# A nanobody against a Pseudomonas phage tail assembly chaperone

Our starting design was a 119-residue nanobody, set against a tail assembly chaperone from a Pseudomonas phage, or possibly one domain of it.

Target sequence: MSQYAIVNQDLQVLYISESKSDKFRSVEVTDVEAENMRAGIMNQFNYVLVEPEMAFNRVIKKKAVDWSIVRSKRDSLLKAADNYEKILNDKQILGDDITSMRIKLAQYRESLRNCPESYDSPQNVKYPDNSFMLS

Starting nanobody: EVQLVESGGGLVQPGGSLRLSCAASGKALINYSMSWVRQAPGKGLEWVSYIDDFDVYINYADSVKGRFTISRDNSKNTLYLQMNSLRAEDTASYYCARDSYDPDAGEVWGQGTLVTVSS

Every structure and every verdict on binding here came from computation, and none from experiment. Residues are numbered sequentially along each chain, without an antibody numbering scheme.

Let's see how the design sat. In CDR1, Ile30 lay against the target's Asn130, and Asn31 hydrogen-bonded to the backbone of its Tyr127. In CDR2, Phe54 rested on the target's Val65, Ile69 and Tyr127, while Tyr57 met its Lys63 and Ala64. The target's Lys73 formed a salt bridge with our Asp55 and hydrogen bonds with our backbone at positions 30 and 53. CDR3 reached the target's Ala39 and Asn43.

Each mutant was built on the best design so far, which we'll call the parent, and compared with it.

## 1. Ile30Gln/Tyr50Ile

With Ile30Gln/Tyr50Ile, computed binding went down. In CDR1, glutamine added hydrogen bonds to the target's Tyr108, Asn130 and Pro128 backbone. In CDR2, position 50 traded a faint contact with the target's Asn46 for one with Gln12. But the nanobody moved, and its Tyr57 lost a hydrogen bond to the target's Ala64, so losses elsewhere may have outweighed the gains. We kept the parent.

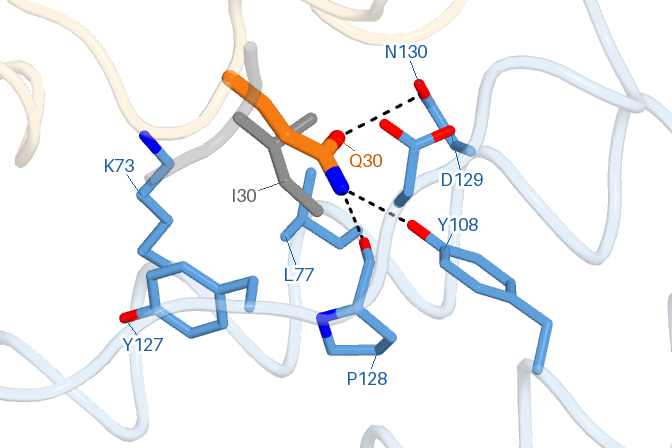
Ile30Gln near the target's Lys73, Tyr108 and Asn130, with the old side chain gray, the new one orange and target residues blue. Throughout, dashed lines are the polar contacts of just the one model drawn; a bond that most other predictions lack is treated as absent in the text.

## 2. Ala28Gln/Asn59Arg

The modelled interface deteriorated with Ala28Gln/Asn59Arg, and neither replacement was kept. In CDR1, Gln28 leaned on the target's Asp129, and the backbone hydrogen bond moved from there to Ser131. In CDR2, Arg59 gave up asparagine's hydrogen bond to the target's Gln12 and found no lasting partner. Our Tyr57 again lost its hydrogen bond, which may have added to the cost.

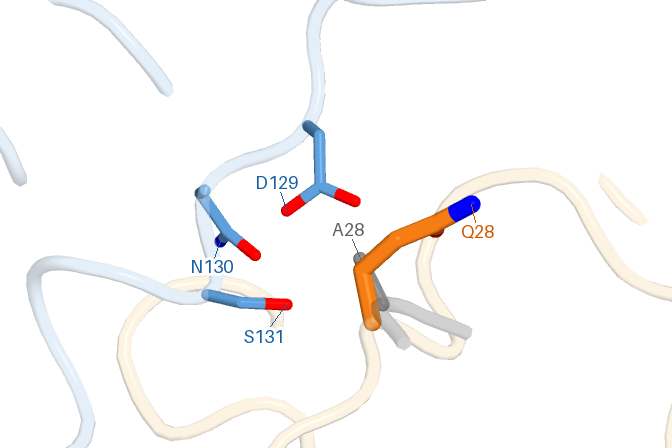
Ala28Gln beside the target's Asp129, Asn130 and Ser131.

## 3. Ser33Gln/Ser100Leu

Ser33Gln/Ser100Leu left computed binding about level. Gln33 in CDR1 newly brushed the target's Phe45, while Leu100 in CDR3 lost serine's light touch on Gly40. Both positions seemed peripheral, and the parent stayed.

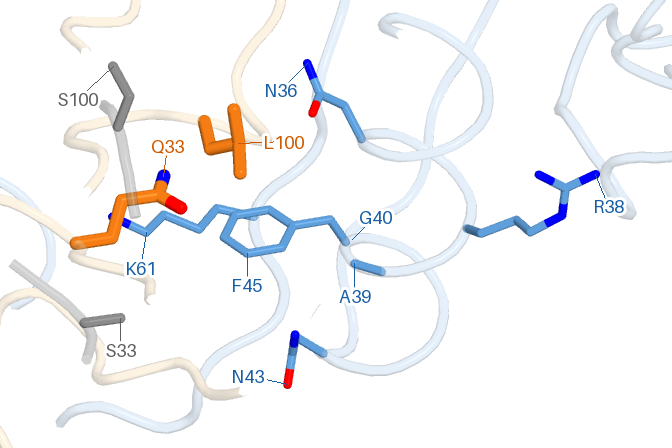
Ser33Gln/Ser100Leu with the target's Ala39, Gly40, Asn43 and Phe45.

## 4. Ile30Val/Tyr50Trp

For Ile30Val/Tyr50Trp, the modelled interface improved. Valine kept the backbone hydrogen bond to the target's Lys73 and settled against Leu77 instead of Asn130, a more natural partner for a nonpolar side chain. Where Tyr50 had only grazed the target's Asn46, the broader tryptophan ring lay against Phe45. Either contact could explain the gain, and this mutant became the parent.

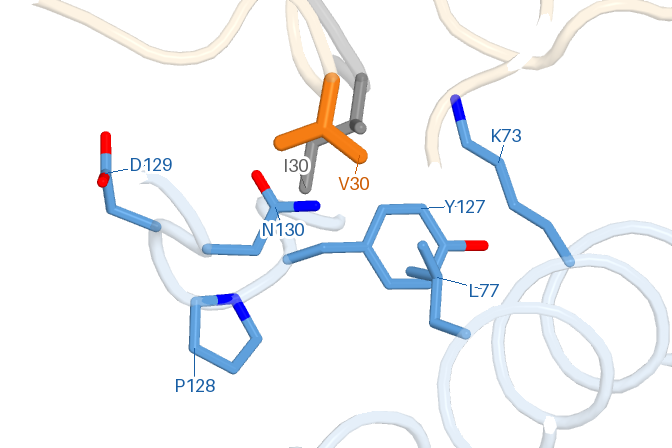
Ile30Val among the target's Lys73, Leu77, Tyr127 and Asn130.

## 5. Ser35Asp/Asn59Asp

Computed binding fell with Ser35Asp/Asn59Asp, so the parent stood. Ser35 in CDR1 had skimmed the target's Phe45, and Asn59 had rested on its Gln12. Neither aspartate held a contact, and our Phe54 slipped off the target's Val125. Position 35 usually points inward in a nanobody, where a charge could be costly.

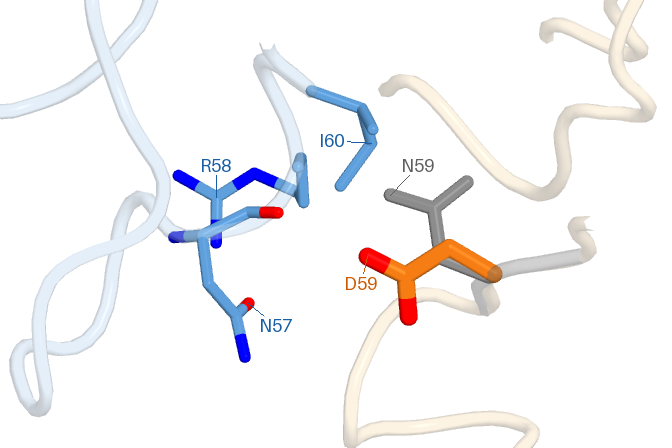
Asn59Asp near the target's Asn57, Arg58 and Ile60.

## 6. Asp52Phe/Ile58His

Asp52Phe/Ile58His made the modelled interface deteriorate sharply, and we dropped it. Of these CDR2 residues, Asp52 had only brushed the target's Asn46 and Ile58 had no regular partner. The mutant could not be placed reliably, which such sparse contacts don't explain.

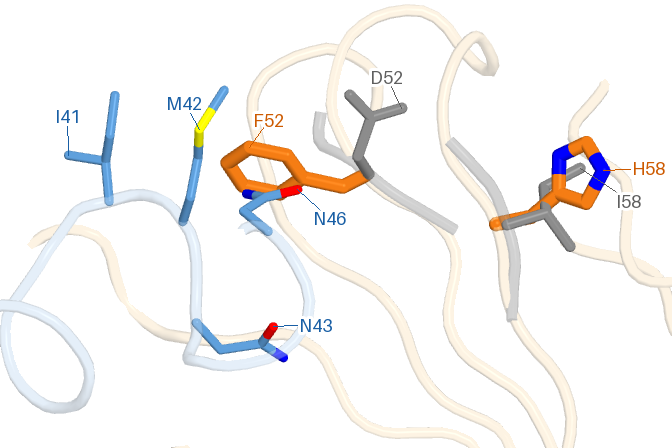
Asp52Phe/Ile58His with the target's Met42, Asn43 and Asn46.

## 7. Asn59Asp/Ser100Gln

With Asn59Asp/Ser100Gln, computed binding hardly changed, and the parent remained. Asp59 again let go of the target's Gln12, and position 100 stayed out of contact. Since Asn59Asp was tolerated here, Ser35Asp became the likelier cause of the decline in mutant 5.

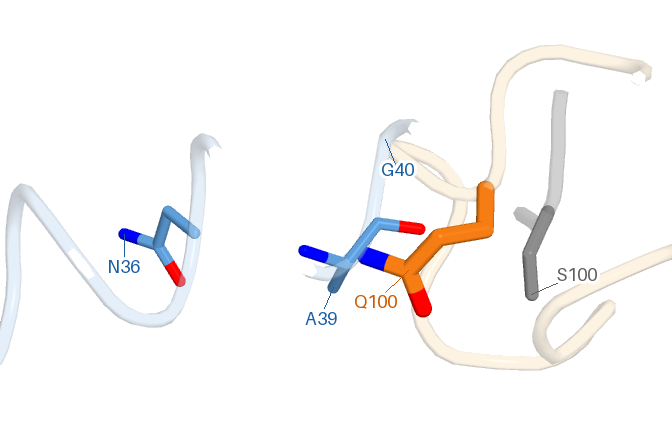
Ser100Gln near the target's Asn36, Ala39 and Gly40.

## 8. Val30Phe/Asp53Ile

Computed binding dropped steeply for Val30Phe/Asp53Ile, and it was set aside. Both original residues had hydrogen-bonded to the target's Lys73 through their backbones, but the mutant had no dependable placement. Phenylalanine may have crowded the space by the target's Leu77, or isoleucine may have removed a useful negative charge near the lysine.

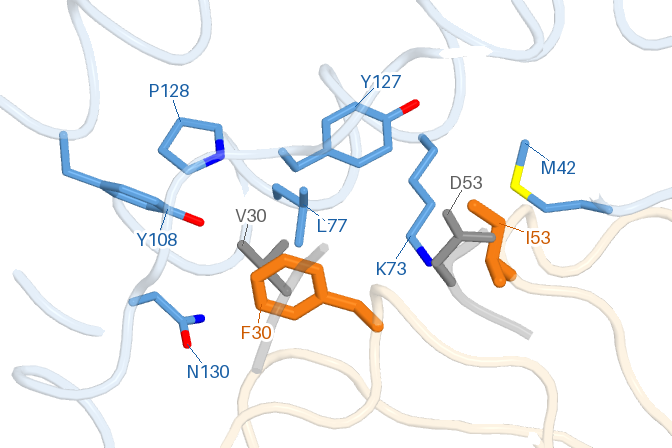
Val30Phe/Asp53Ile around the target's Lys73, Leu77 and Tyr127.

## 9. Asp52Ser/Ile58Val

Under Asp52Ser/Ile58Val, the modelled interface deteriorated greatly, and we kept the parent. These milder replacements, at the same sites as in mutant 6, also left the nanobody's position uncertain. Perhaps Asp52 or Ile58 held CDR2 in shape, though we couldn't tell which.

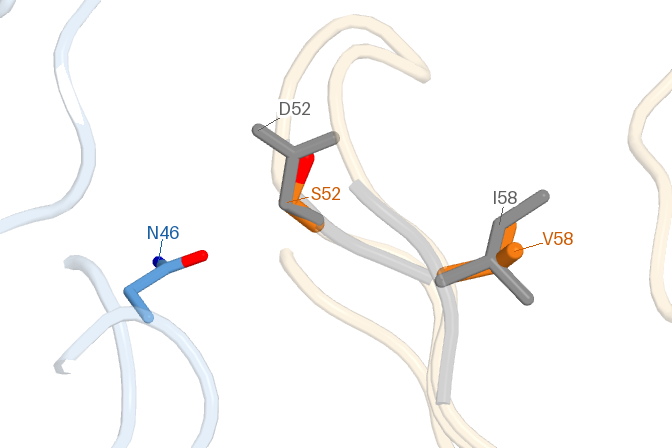
Asp52Ser/Ile58Val with the target's Asn46.

## 10. Phe54Gly/Asp99Tyr

Phe54Gly/Asp99Tyr sent computed binding far down and was discarded. Phe54 had covered the target's Val65, Gln123, Val125 and Tyr127, while Asp99 in CDR3 had met its Asn43. No convincing complex emerged. Glycine cannot cover a largely nonpolar patch, making it a natural suspect, though the bulky Tyr99 may have contributed.

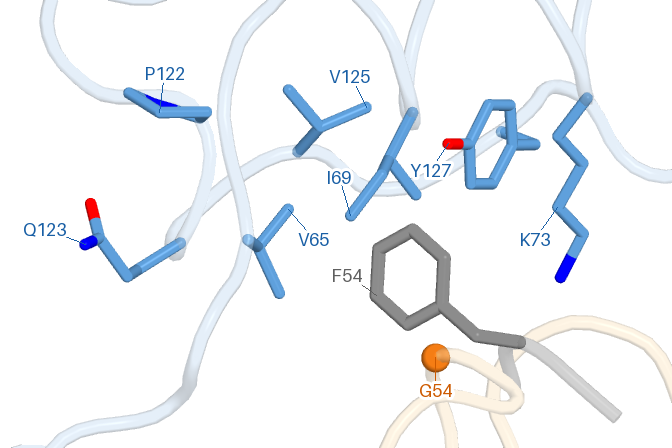
Phe54Gly by the target's Val65, Ile69, Val125 and Tyr127.

## 11. Ser33Arg/Tyr57Ile

For Ser33Arg/Tyr57Ile, the modelled interface deteriorated badly, and the parent held. Ser33 had grazed the target's Asn43, whereas arginine hydrogen-bonded to the backbone of Val13 and Leu14. Ile57 still met the target's Lys63 but lacked tyrosine's hydrogen bond to Ala64. Our framework and CDR3 also found new contacts, suggesting that the nanobody had slid into a less favorable arrangement.

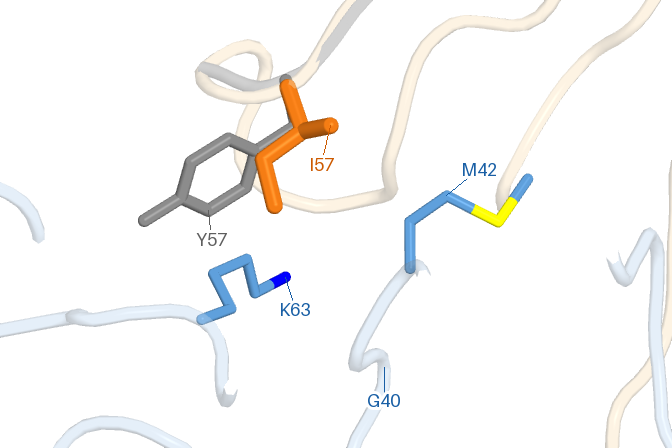
Tyr57Ile near the target's Gly40, Met42 and Lys63.

## 12. Trp50Tyr/Tyr57Asn

Computed binding went down with Trp50Tyr/Tyr57Asn, which we did not keep. The restored Tyr50 hydrogen-bonded to the target's Asn46 in place of tryptophan's contact with Phe45. Asn57 lay along the target's Lys62 and Lys63, without the bond to Ala64. Our Asp55 also lost its salt bridge to the target's Lys73, a plausible part of the cost.

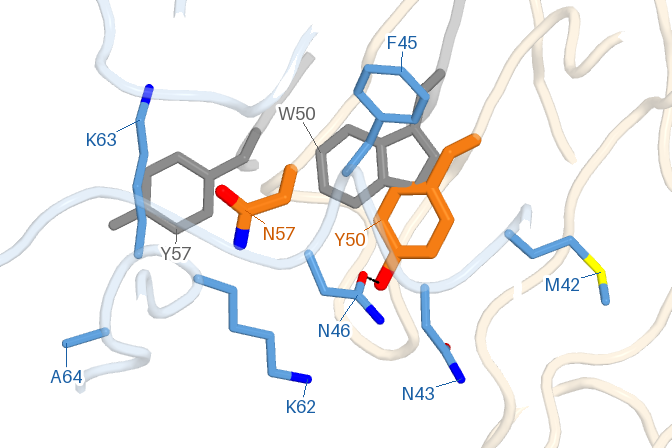
Trp50Tyr/Tyr57Asn with the target's Phe45, Asn46, Lys63 and Ala64.

## 13. Tyr57Asp/Asn59Glu

With Tyr57Asp/Asn59Glu, computed binding went up. Asp57 stayed against the target's Lys63 and hydrogen-bonded to that residue's backbone instead of Ala64's. Glu59 left the target's Gln12 and lightly touched Lys61. Two acids now faced three consecutive lysines, so charge complementarity may have helped, although neither formed a salt bridge. Both replacements passed into the new parent.

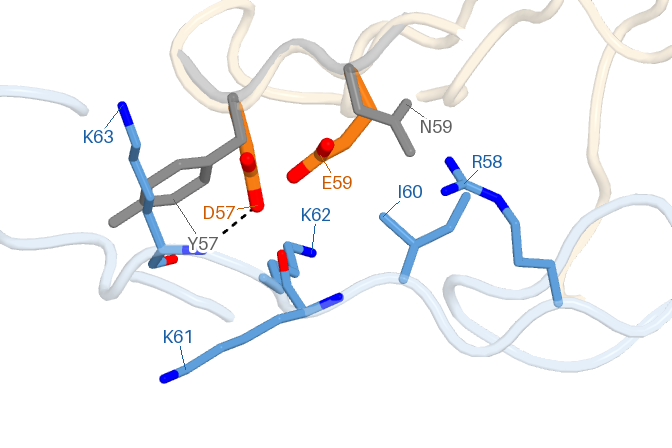
Tyr57Asp/Asn59Glu facing the target's Lys61, Lys62 and Lys63.

## 14. Ser100Thr/Asp102Glu

Ser100Thr/Asp102Glu left the modelled interface about as good as before, and the parent stayed. Neither CDR3 residue had been in steady contact. Thr100 now skimmed the target's Arg25, Tyr47 and Leu49, while Glu102 remained free. Our Tyr101 and Glu107 found new partners too, with no net benefit.

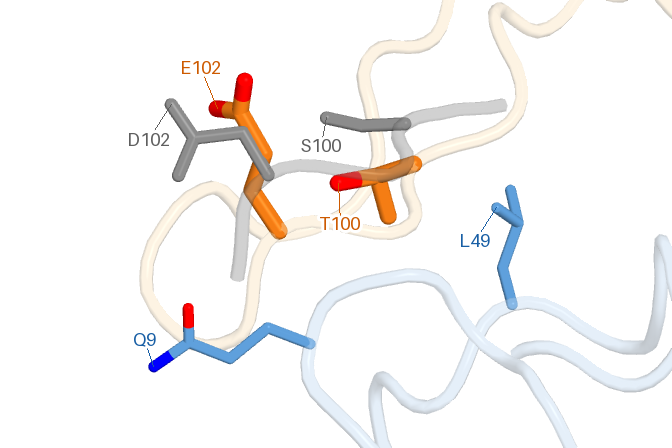
Ser100Thr/Asp102Glu near the target's Gln9 and Leu49.

## 15. Phe54Lys/Glu107Met

The modelled interface deteriorated severely with Phe54Lys/Glu107Met, and it went no further. Glu107 in CDR3 had no steady partner, but Phe54 had spanned the target's patch from Val65 and Ile69 across to Tyr127. As in mutant 10, losing the ring coincided with losing any reliable placement. A positive charge near the target's Lys73 may have made matters worse.

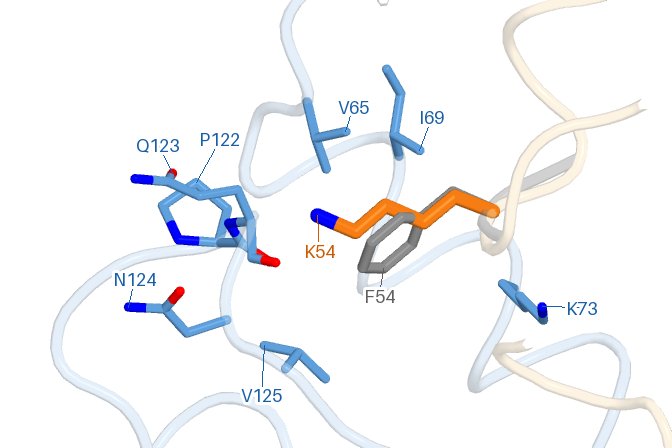
Phe54Lys among the target's Val65, Ile69, Lys73 and Val125.

## 16. Asn31Arg/Tyr101Lys

Asn31Arg/Tyr101Lys lowered computed binding by a wide margin, so we kept the parent. Asn31 had nestled against the target's Lys126 and bonded to the Tyr127 backbone, and Tyr101 had grazed the same lysine. The mutant's position was unresolved, but two new positive charges there would plausibly be repelled.

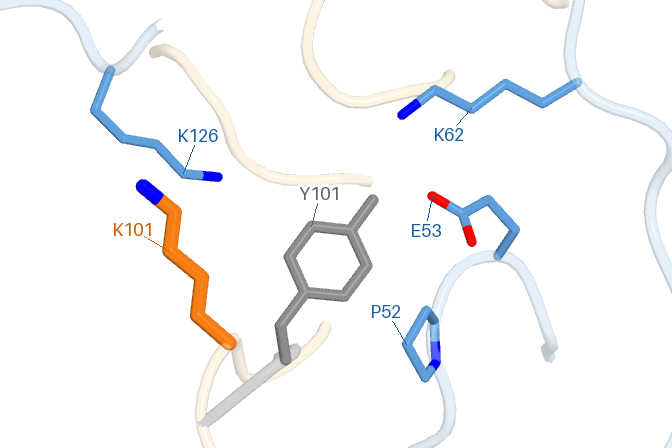
Tyr101Lys near the target's Glu53, Lys62 and Lys126.

## 17. Asn31Leu/Gly106Asp

Computed binding plunged with Asn31Leu/Gly106Asp, which was also left behind. Again there was no trustworthy complex to inspect. Leucine is close to asparagine in size, but its side chain cannot hydrogen-bond to the target's Tyr127. Gly106 had made no steady contact, though replacing it could have strained CDR3.

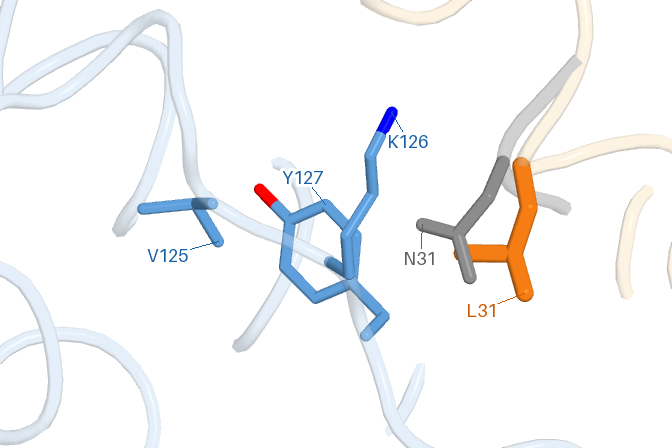
Asn31Leu beside the target's Val125, Lys126 and Tyr127.

## 18. Val30Ser/Glu107Ser

With Val30Ser/Glu107Ser, the modelled interface deteriorated markedly, and the parent stood. Serine at 30 kept the backbone hydrogen bond to the target's Lys73 but lost valine's contacts with Leu77 and Tyr127. Position 107 was out of contact before and after, so the lost nonpolar packing was the likelier explanation.

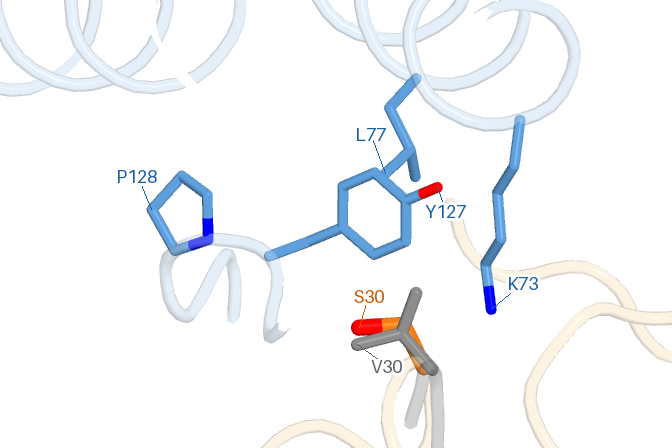
Val30Ser by the target's Lys73, Leu77 and Tyr127.

## The best design and what this target wants

The best design was mutant 13, carrying Ile30Val/Tyr50Trp/Tyr57Asp/Asn59Glu. Its computed binding was far above that of the start, with moderate confidence in the predicted interface.

Its sequence: EVQLVESGGGLVQPGGSLRLSCAASGKALVNYSMSWVRQAPGKGLEWVSWIDDFDVDIEYADSVKGRFTISRDNSKNTLYLQMNSLRAEDTASYYCARDSYDPDAGEVWGQGTLVTVSS

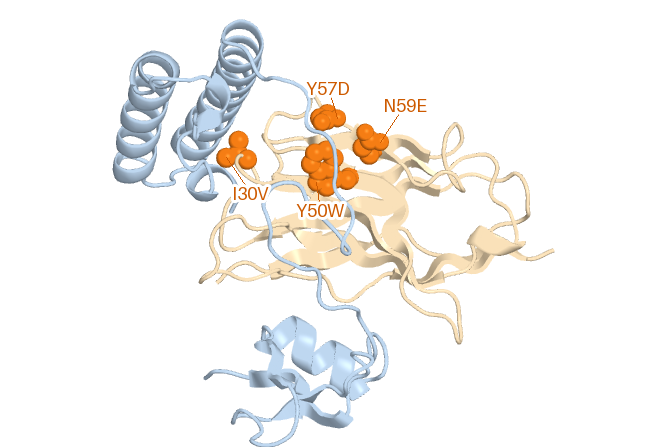
The whole final complex, with the target pale blue, the nanobody pale orange and the side chains that differ from the start as orange spheres.

So what did the predictions favor? CDR1 and CDR2 carried the interface, helped by framework Asn74 and Asn77 against the target's Asn130 and Leu134. The models preferred a compact nonpolar residue at 30 against the target's Leu77, and asparagine at 31 bonding to its Tyr127 backbone. They favored an aromatic ring at 54 over the target's Val65, Ile69 and Val125, with our Val56 alongside.

They also favored acids toward the target's lysines: Asp53 and Asp55 by Lys73, and Asp57 and Glu59 toward Lys61 to Lys63. Trp50 arrived in an improved mutant but was not among the final design's main contacts, and position 100 tolerated several side chains.

The predictions argued against positive charge near those lysines or the target's Lys126, against a bulky or polar residue at 30, and against disturbing our Asn31, Phe54 or the Asp52 and Ile58 pair. Because replacements always came in twos, each of these preferences remained an inference.